# Fitting a nanobody to a helical patch on a dehydratase

A helical surface that mixes oily side chains with polar ones poses a chemical problem: a binder gains by shielding the oily groups from water, but pays for any polar group it buries without a partner. The site studied here, on a putative pterin-4-alpha-carbinolamine dehydratase, was such a surface, and the binder was a nanobody. Nothing was measured at the bench; all structures and outcomes are computed predictions.

Target sequence: MAALLNDAEIEERLGDLTGWTRQGNEIRKTFQLPSFPSAIAFVVNVAFLAEAAGHHPDIDIRWRKVTLSLSTHDAGGLTGKDFDLAAQIDEII

Starting nanobody: QVQLQESGGGLVQAGGSLRLSCAASGSISGILGMGWYRQAPGKQRELVAAILFDGDTIYANSVKGRFTISRDNAANTVYLQMNSLKPEDTAVYYCNVLILPDDHRLTFYWGQGTQVTVSS

The predicted pose of the binder on its target:
């Protein structure tokens, strides 16, 4: 079970990312892709990364905008898993 | 309901090559991508390569330039050509397929794995 991060640790990890924001016990980012097919391809890419990590975001697709939300529900908040996967996802773009 | 058949693993000397194959059969309508993962003892499973529905490919940084993923859409088969193999590539290699079935739940189906051992 991954350890919960405290507020200071969360702020530090957010500082290392670009465009992710904290909303309670989640971190969230919206990606805008050039087209709907490229948005779907991005989601498929995220799916392959998430499956490798054993950790999966909530995914909201609205035409060319994809919003990803990460949390570690069984820990009751944010853990290193959330931030590690967020960093991998940023490397797709 | 989906079955994956992996082949091509084995023992090879460092610097050598292997070609893995994975054929999907069964209820395979709606394939969004096929991929290869690997897991060495005591390590987390990692994505090695994937090929998406639109032909785009994904590679782990550690295999870029050495491994090539390709597919035969008519046979629903994905291949992994592994060149310049290193002892660090030793792992069980798993094929998977991502399908969006009629119920709209993205579902991964996994193969049983094939051992790749690279001796130094």
């Amino acid at each position: 079970m991954a350890a919960l991060l405290n507020d200071a640790e969360i702020e530090e990890r957010l500082g290392d990312l670009t465009g992710w924001t904290r909303q309670g016990n989640e971190i969230r980012k919206t990606f805008q892709l050039p087209s709907f097919p490229s948005a779907i391809a991005f989601v498929v890419n995220v799916a392959f990364l998430a499956e490798a990590a054993g950790h999966h975001p909530d995914i909201d697709i609205r035409w060319r905008k994809v919003t990803l939300s990460l949390s570690t529900h069984d820990a009751g908040g944010l853990t290193g898993k959330d931030f590690d996967l967020a960093a991998q996802i940023d490397e797709i773009i | 309901q989906v079955q994956l058949q992996e082949s091509g693993g084995g023992l090879v000397q460092a610097g050598g090559s292997l070609r893995l194959s994975c054929a999907a059969s069964g209820s395979i309508s709606g394939i969004l991508g096929m991929g290869w993962y690997r897991q060495a003892p005591g390590k987390q499973r990692e994505l090695v390569a994937a090929i998406l529905f639109d032909g785009d490919t994904i590679y782990a940084n550690s295999v870029k330039g050495r491994f090539t993923i390709s597919r035969d859409n008519a046979a629903n088969t994905v291949y992994l050509q592994m060149n310049s193999l290193k002892p660090e590539d030793t792992a069980v290699y798993y094929c998977n397929v991502l399908i969006l079935p009629d119920d709209h739940r993205l579902t991964f189906y996994w193969g049983q794995g094939t051992q790749v051992t690279v001796s130094s």

Numbering runs sequentially along each chain, not by an antibody scheme. Residues belong to the nanobody unless assigned to the target. In each round, a script made substitutions in the template, the best design up to that point, and the variant was compared with it.

## Round 1: G33→T/L98→Y

Substituting G33→T in CDR1 and L98→Y in CDR3 was predicted to destabilize the complex severely. G33 had grazed the ring of target F48, and L98 had rested against it. The variant could not be placed reliably. Both new side chains were larger, so crowding around that ring was a plausible cause. The starting design remained the template.

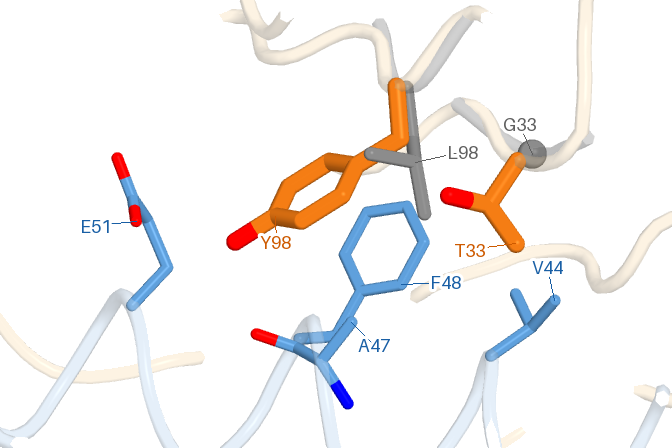
G33→T/L98→Y laid onto the template's pose near target V44, A47, F48 and E51, with old side chains gray, new ones orange and target residues blue. Throughout, dashed lines are the polar contacts of just the one model drawn; only those that persist from model to model count as bonds in the text.

## Round 2: F53→K/F108→N

With F53→K in CDR2 and F108→N in CDR3, predicted affinity decreased sharply. F53 had covered target I40, A41 and V44, while F108 had lain against target A47, F48 and E51. No dependable binding geometry emerged, probably because a charged chain and a small amide were poor replacements for two rings on largely nonpolar surfaces.

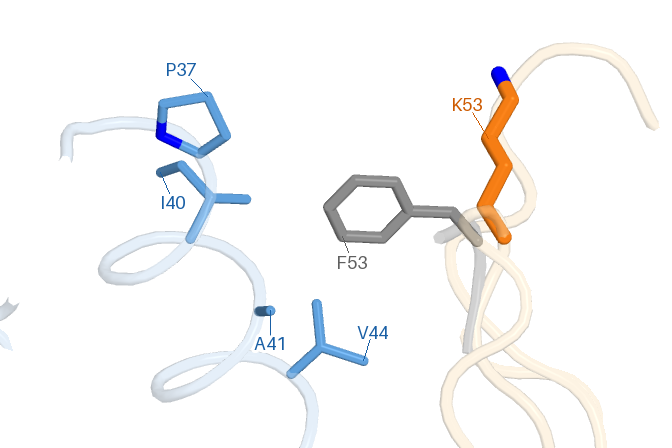
F53→K laid onto the template's pose beside target P37, I40, A41 and V44.

## Round 3: L52→N/P101→E

The variant carrying L52→N in CDR2 and P101→E in CDR3 came out ahead in the prediction. L52 had made nonpolar contact with target V44, N45 and F48. Asparagine gave up target F48 but stayed against target V44, and hydrogen-bonded to target N45 and the backbone of target A41. An amide can both donate and accept hydrogen bonds, which appeared to suit this spot.

Elsewhere, L47 and I58 reached target L49 and D54 met target A41, while W110 lost a hydrogen bond to target E51. Position 101 had no lasting target contact before or after, so N52 was the likelier contributor, though it was not tested alone. Both substitutions entered the template.

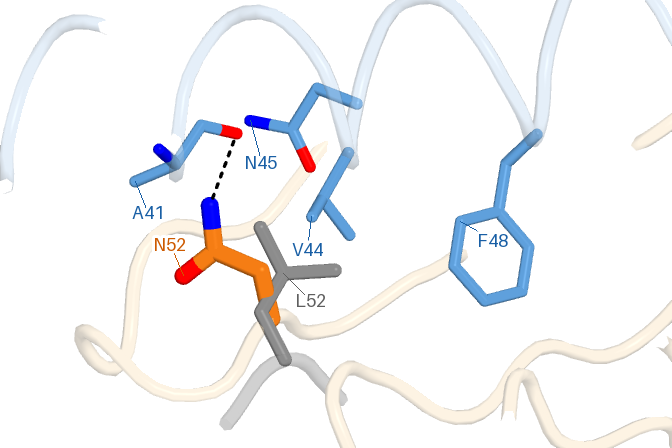
L52→N among target A41, V44, N45 and F48.

## Round 4: G33→T/F108→T

Combining G33→T with F108→T underperformed badly in silico, leaving no trustworthy model of the complex. Threonine added a branched side chain where G33 had skimmed target F48, and at 108 it offered much less surface than the ring that had spanned target A47, F48 and E51. Either could have been responsible, and the template was kept.

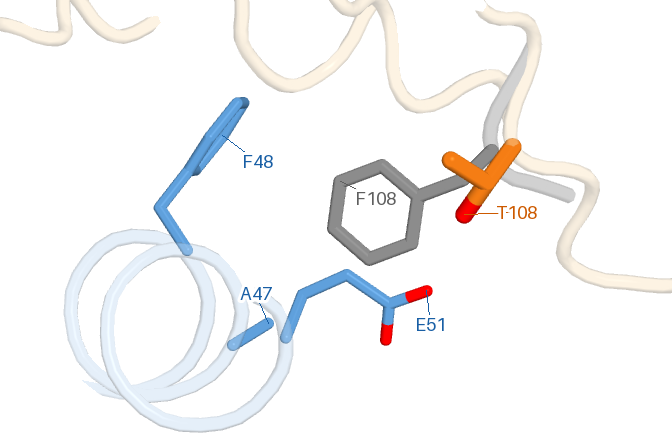
F108→T laid onto the template's pose by target A47, F48 and E51.

## Round 5: N52→Y/N96→I

N52→Y, together with N96→I in CDR3, was expected to hurt greatly. N52 had hydrogen-bonded to target A41 and N45, and N96 had touched target F48. The variant's position on the target was uncertain. Tyrosine was probably too long to reproduce the amide's bonds, and branched isoleucine may have fitted poorly beside the target's ring.

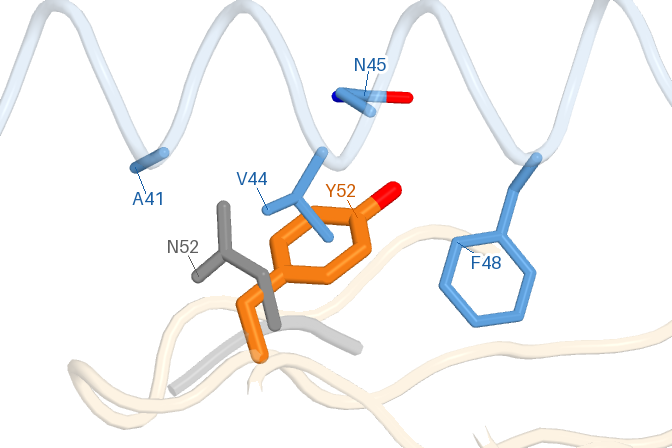
N52→Y near target A41, V44, N45 and F48.

## Round 6: N52→W/F108→K

The pair N52→W/F108→K came out behind in the prediction, and the nanobody adopted a different pose. W52 lay against target F31, F42 and I93 instead of target A41, V44 and N45. K108 left target A47, F48 and E51 to touch target I93 and hydrogen-bond to the backbone of target E91 and I93. These new contacts apparently did not make up for the ones abandoned, so the template stood.

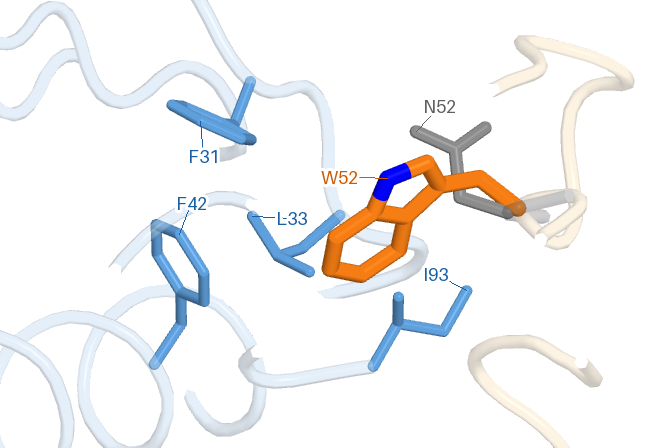
N52→W near target F31, L33, F42 and I93, with the old binder laid onto the new pose.

## Round 7: I58→M/T107→V

Predicted affinity was essentially unchanged by I58→M in CDR2 and T107→V in CDR3. Methionine, flexible and nonpolar, preserved isoleucine's contacts with target N45, L49 and I92, and neither residue at 107 engaged the target steadily. N52 lost its backbone hydrogen bond to target A41 and D54 lost contact with the same residue, at no evident net cost. Neither substitution was carried forward.

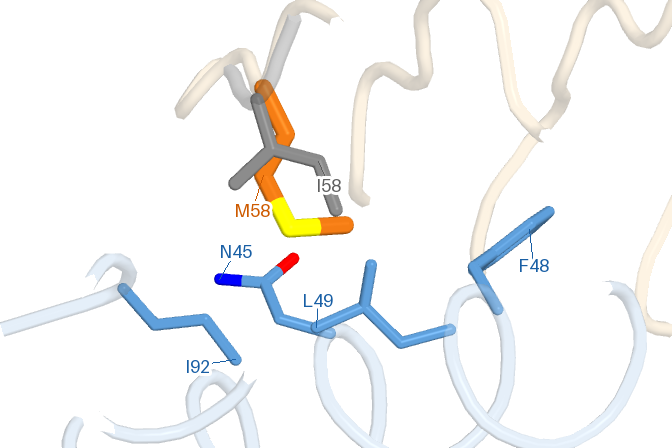
I58→M beside target N45, F48, L49 and I92.

## Round 8: I58→A/L98→I

The substitutions I58→A/L98→I were predicted to destabilize the complex strongly, and no convincing pose was found. Alanine was probably too short to bridge target N45, L49 and I92 as I58 had. At 98, isoleucine kept leucine's size but moved the branch nearer the backbone, which may have spoiled the fit against target F48.

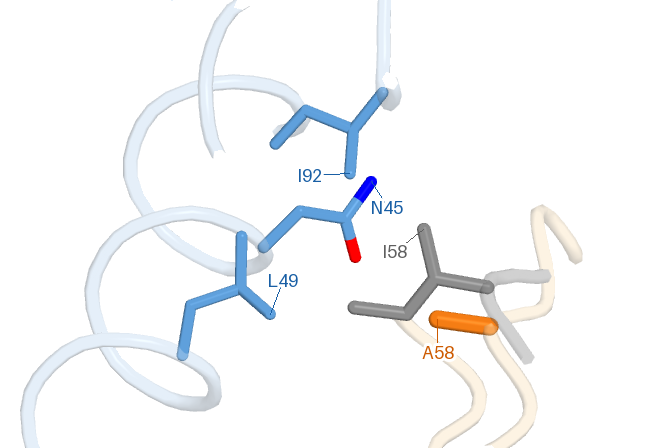
I58→A facing target N45, L49 and I92.

## Round 9: G35→F/D56→S

G35→F in CDR1 with D56→S in CDR2 fell far behind the template in the prediction. G35 had only brushed target F48, and D56 had been marginally in contact with target A41 and N45. The variant had no reliable placement. A glycine close to the target may provide needed space, and a new ring there could have competed with target F48 for it.

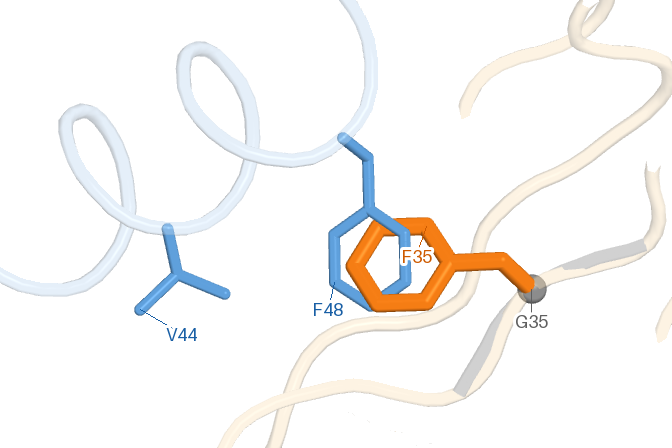
G35→F laid onto the template's pose next to target V44 and F48.

## Round 10: L32→R/F108→L

After L32→R in CDR1 and F108→L, predicted affinity decreased steeply. L32 had sat against target V44, which arginine scarcely reached. Leucine at 108 retained target E51 but lost target A47 and F48, suggesting that nonpolar character alone could not replace a broad ring. L98 gained contact with target V44, but L47 came away from target L49 and D54 from target A41. The variant was set aside.

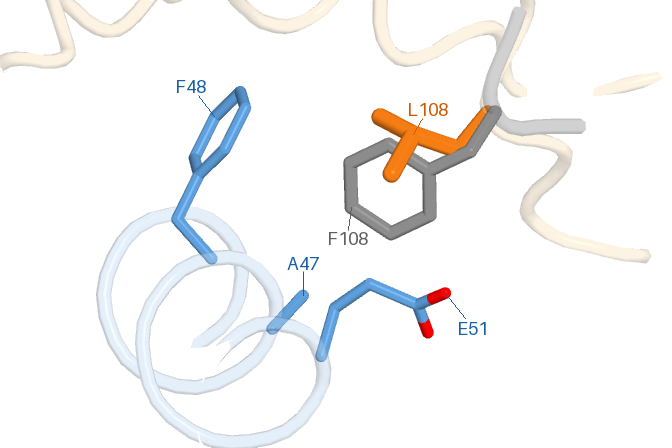
F108→L alongside target A47, F48 and E51.

## Round 11: L32→V/F108→I

L32→V/F108→I underperformed by a wide margin in silico, and its binding geometry was unresolved. Both substitutions kept the nonpolar character of their positions, but both were smaller and branched close to the backbone. They may have lacked the reach of L32 toward target V44 and of F108 across target A47, F48 and E51.

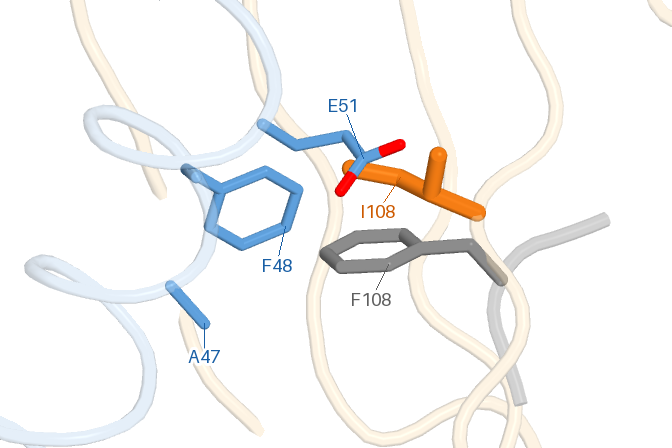
F108→I near target A47, F48 and E51.

## Round 12: S29→F/I99→K

Introducing S29→F in CDR1 and I99→K in CDR3 outperformed the template in silico. Neither position made steady contact with the target, before or after, so the contacts did not explain the gain. An indirect effect on loop shape was possible but unproven. This variant became the template.

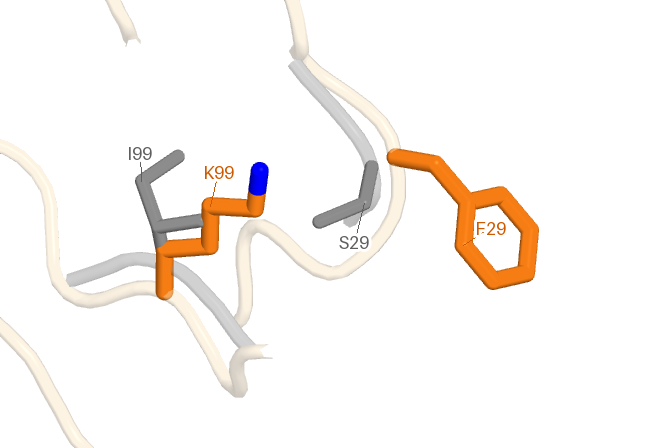
S29→F/I99→K, with no target residue close enough to be drawn.

## Round 13: L32→Y/G33→S

Two neighboring substitutions, L32→Y/G33→S, were expected to hurt considerably. L32 had covered target V44, and G33 had lightly touched target V44 and F48. No credible pose resulted. Both replacements brought bulk and a hydroxyl toward a nonpolar surface, and losing glycine's backbone freedom may also have strained the loop.

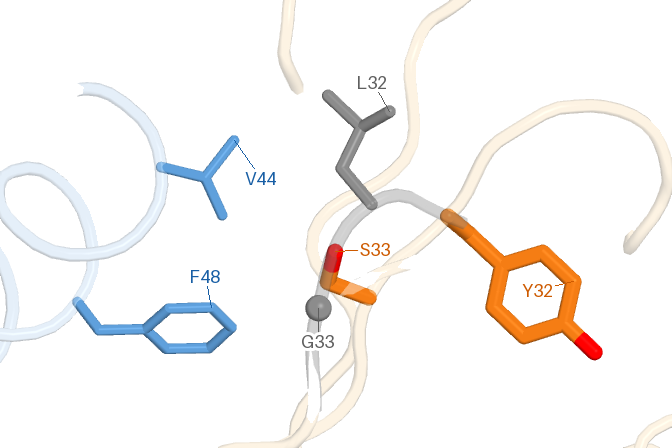
L32→Y/G33→S beside target V44 and F48.

## Round 14: G33→A/N52→I

The prediction put G33→A/N52→I far behind, without settling on a pose. Alanine added just a methyl group near target V44 and F48. Isoleucine could not form N52's side-chain hydrogen bond to the backbone of target A41. Because leucine had been accommodated at 52 in the starting design, nonpolar character alone was an unlikely cause; isoleucine's shape or crowding at 33 seemed more plausible.

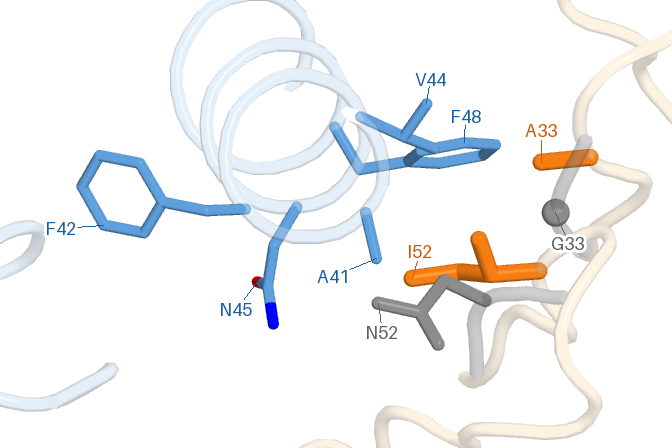
G33→A/N52→I among target A41, F42, V44, N45 and F48.

## Round 15: L32→N/G35→W

For L32→N/G35→W, the predicted result was a much less stable complex, with the nanobody's placement in doubt. Asparagine put a polar group where leucine had shielded target V44. Tryptophan put the largest side chain where glycine had just cleared target F48, and may have crowded it as phenylalanine seemed to.

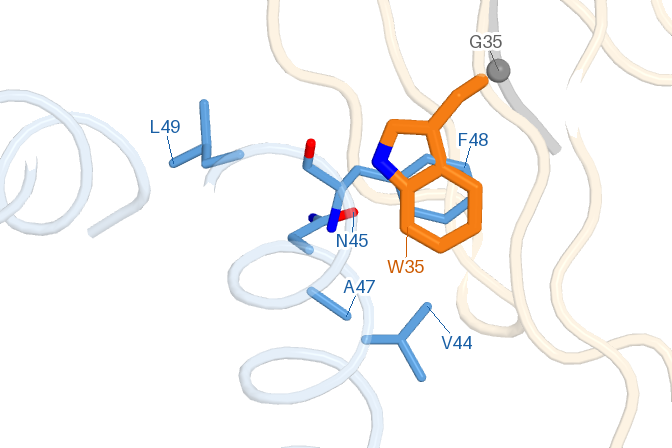
G35→W laid onto the template's pose near target V44, N45, A47, F48 and L49.

## Round 16: L32→V/I58→H

Predicted affinity decreased greatly with L32→V/I58→H. The shorter valine made only glancing contact with target V44. Histidine kept target I92 but lost target N45 and L49, suggesting that a flat, polar ring suited this patch less well than isoleucine. N52 also slipped from target N45, and D54 from target A41. The template was retained.

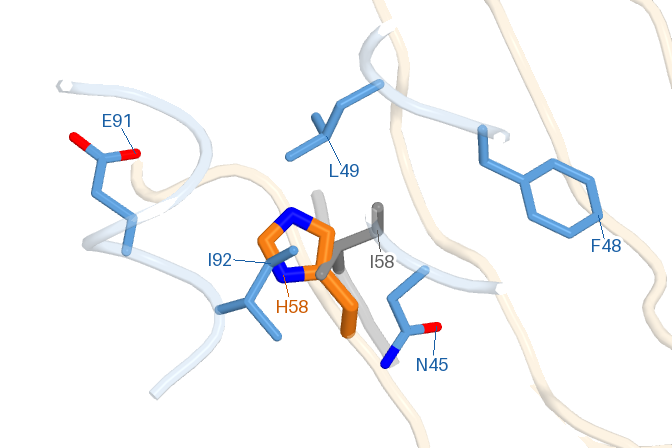
I58→H near target N45, F48, L49, E91 and I92.

## Round 17: D56→E/I58→L

D56→E/I58→L underperformed the template in silico. Glutamate, like aspartate, remained at the fringe of target A41 and N45. Leucine held target L49 but lost target N45 and I92, and N52 lost contact with target N45 too. Since methionine had kept all three of isoleucine's partners, side-chain shape probably mattered at 58. Neither substitution was kept.

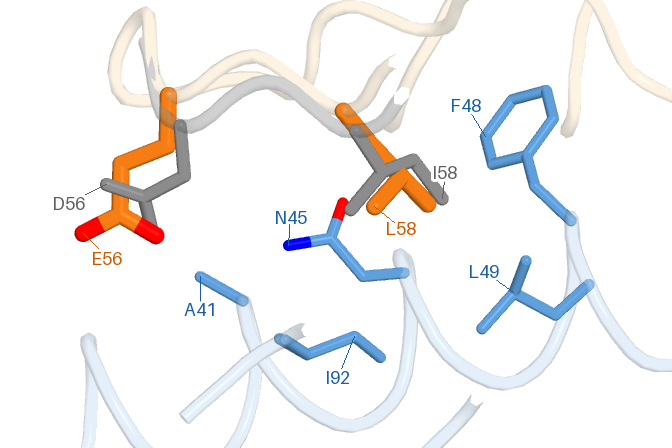
D56→E/I58→L near target A41, N45, F48, L49 and I92.

## Round 18: D54→L/G55→D

The CDR2 substitutions D54→L/G55→D were predicted to stabilize the complex. D54 had touched only target A41, whereas leucine covered both that residue and target S38. Position 55 had no persistent target contact in either design. N52 also regained its hydrogen bond to target N45, which the template had lacked. A nonpolar side chain plausibly suited the alanine's methyl group better than a carboxylate did, although the two substitutions were not separated. Both were carried forward.

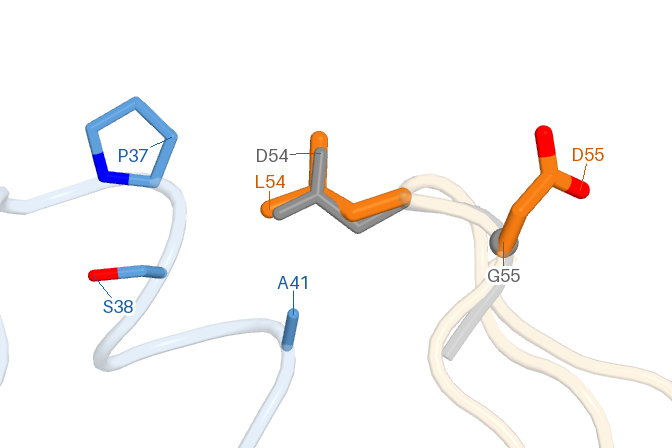
D54→L beside target P37, S38 and A41.

## The resulting design

The best design overall came from round 18 and carried S29→F/L52→N/D54→L/G55→D/I99→K/P101→E. It came out far ahead of the starting nanobody in the prediction, with a confidently modelled interface.

Final nanobody: QVQLQESGGGLVQAGGSLRLSCAASGSIFGILGMGWYRQAPGKQRELVAAINFLDDTIYANSVKGRFTISRDNAANTVYLQMNSLKPEDTAVYYCNVLKLEDDHRLTFYWGQGTQVTVSS

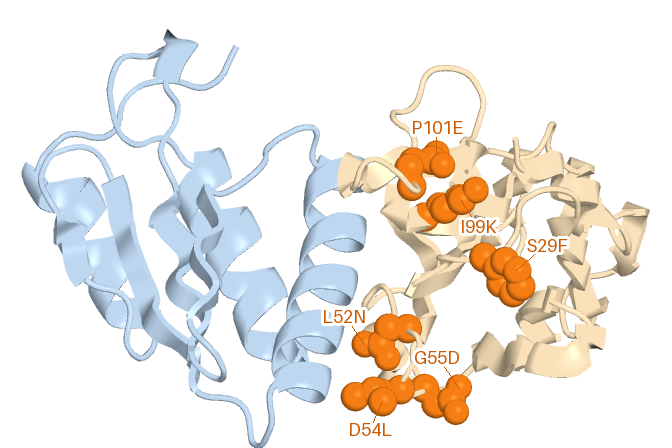
The whole final complex, with the target pale blue, the nanobody pale orange and side chains that differ from the start shown as orange spheres.

## What this target wants from a binder

The predictions favored a close, mostly nonpolar enclosure of target F48, formed by Y37, L47, A50, L98 and F108, with Y37 also hydrogen-bonding to that residue's backbone. The first three were never varied, so their importance rested on contacts alone. Aromatic rings at 53 and 108 and leucine at 32 covered the neighboring helix surface, from target I40 and V44 to target E51.

Along CDR2, the predictions favored a small amide at 52 to pair with target N45 and the backbone of target A41, and leucine at 54 over target S38 and A41. Position 58 appeared to need a nonpolar side chain able to span target N45, L49 and I92, as isoleucine and methionine did.

They disfavored adding side chains at G33 or G35, replacing L32, F53, L98 or F108, putting an aromatic ring or isoleucine at 52, and using alanine, histidine or leucine at 58. Because substitutions always came in pairs, these preferences were inferences, best supported at 32, 33 and 108, where several different replacements all accompanied large predicted losses.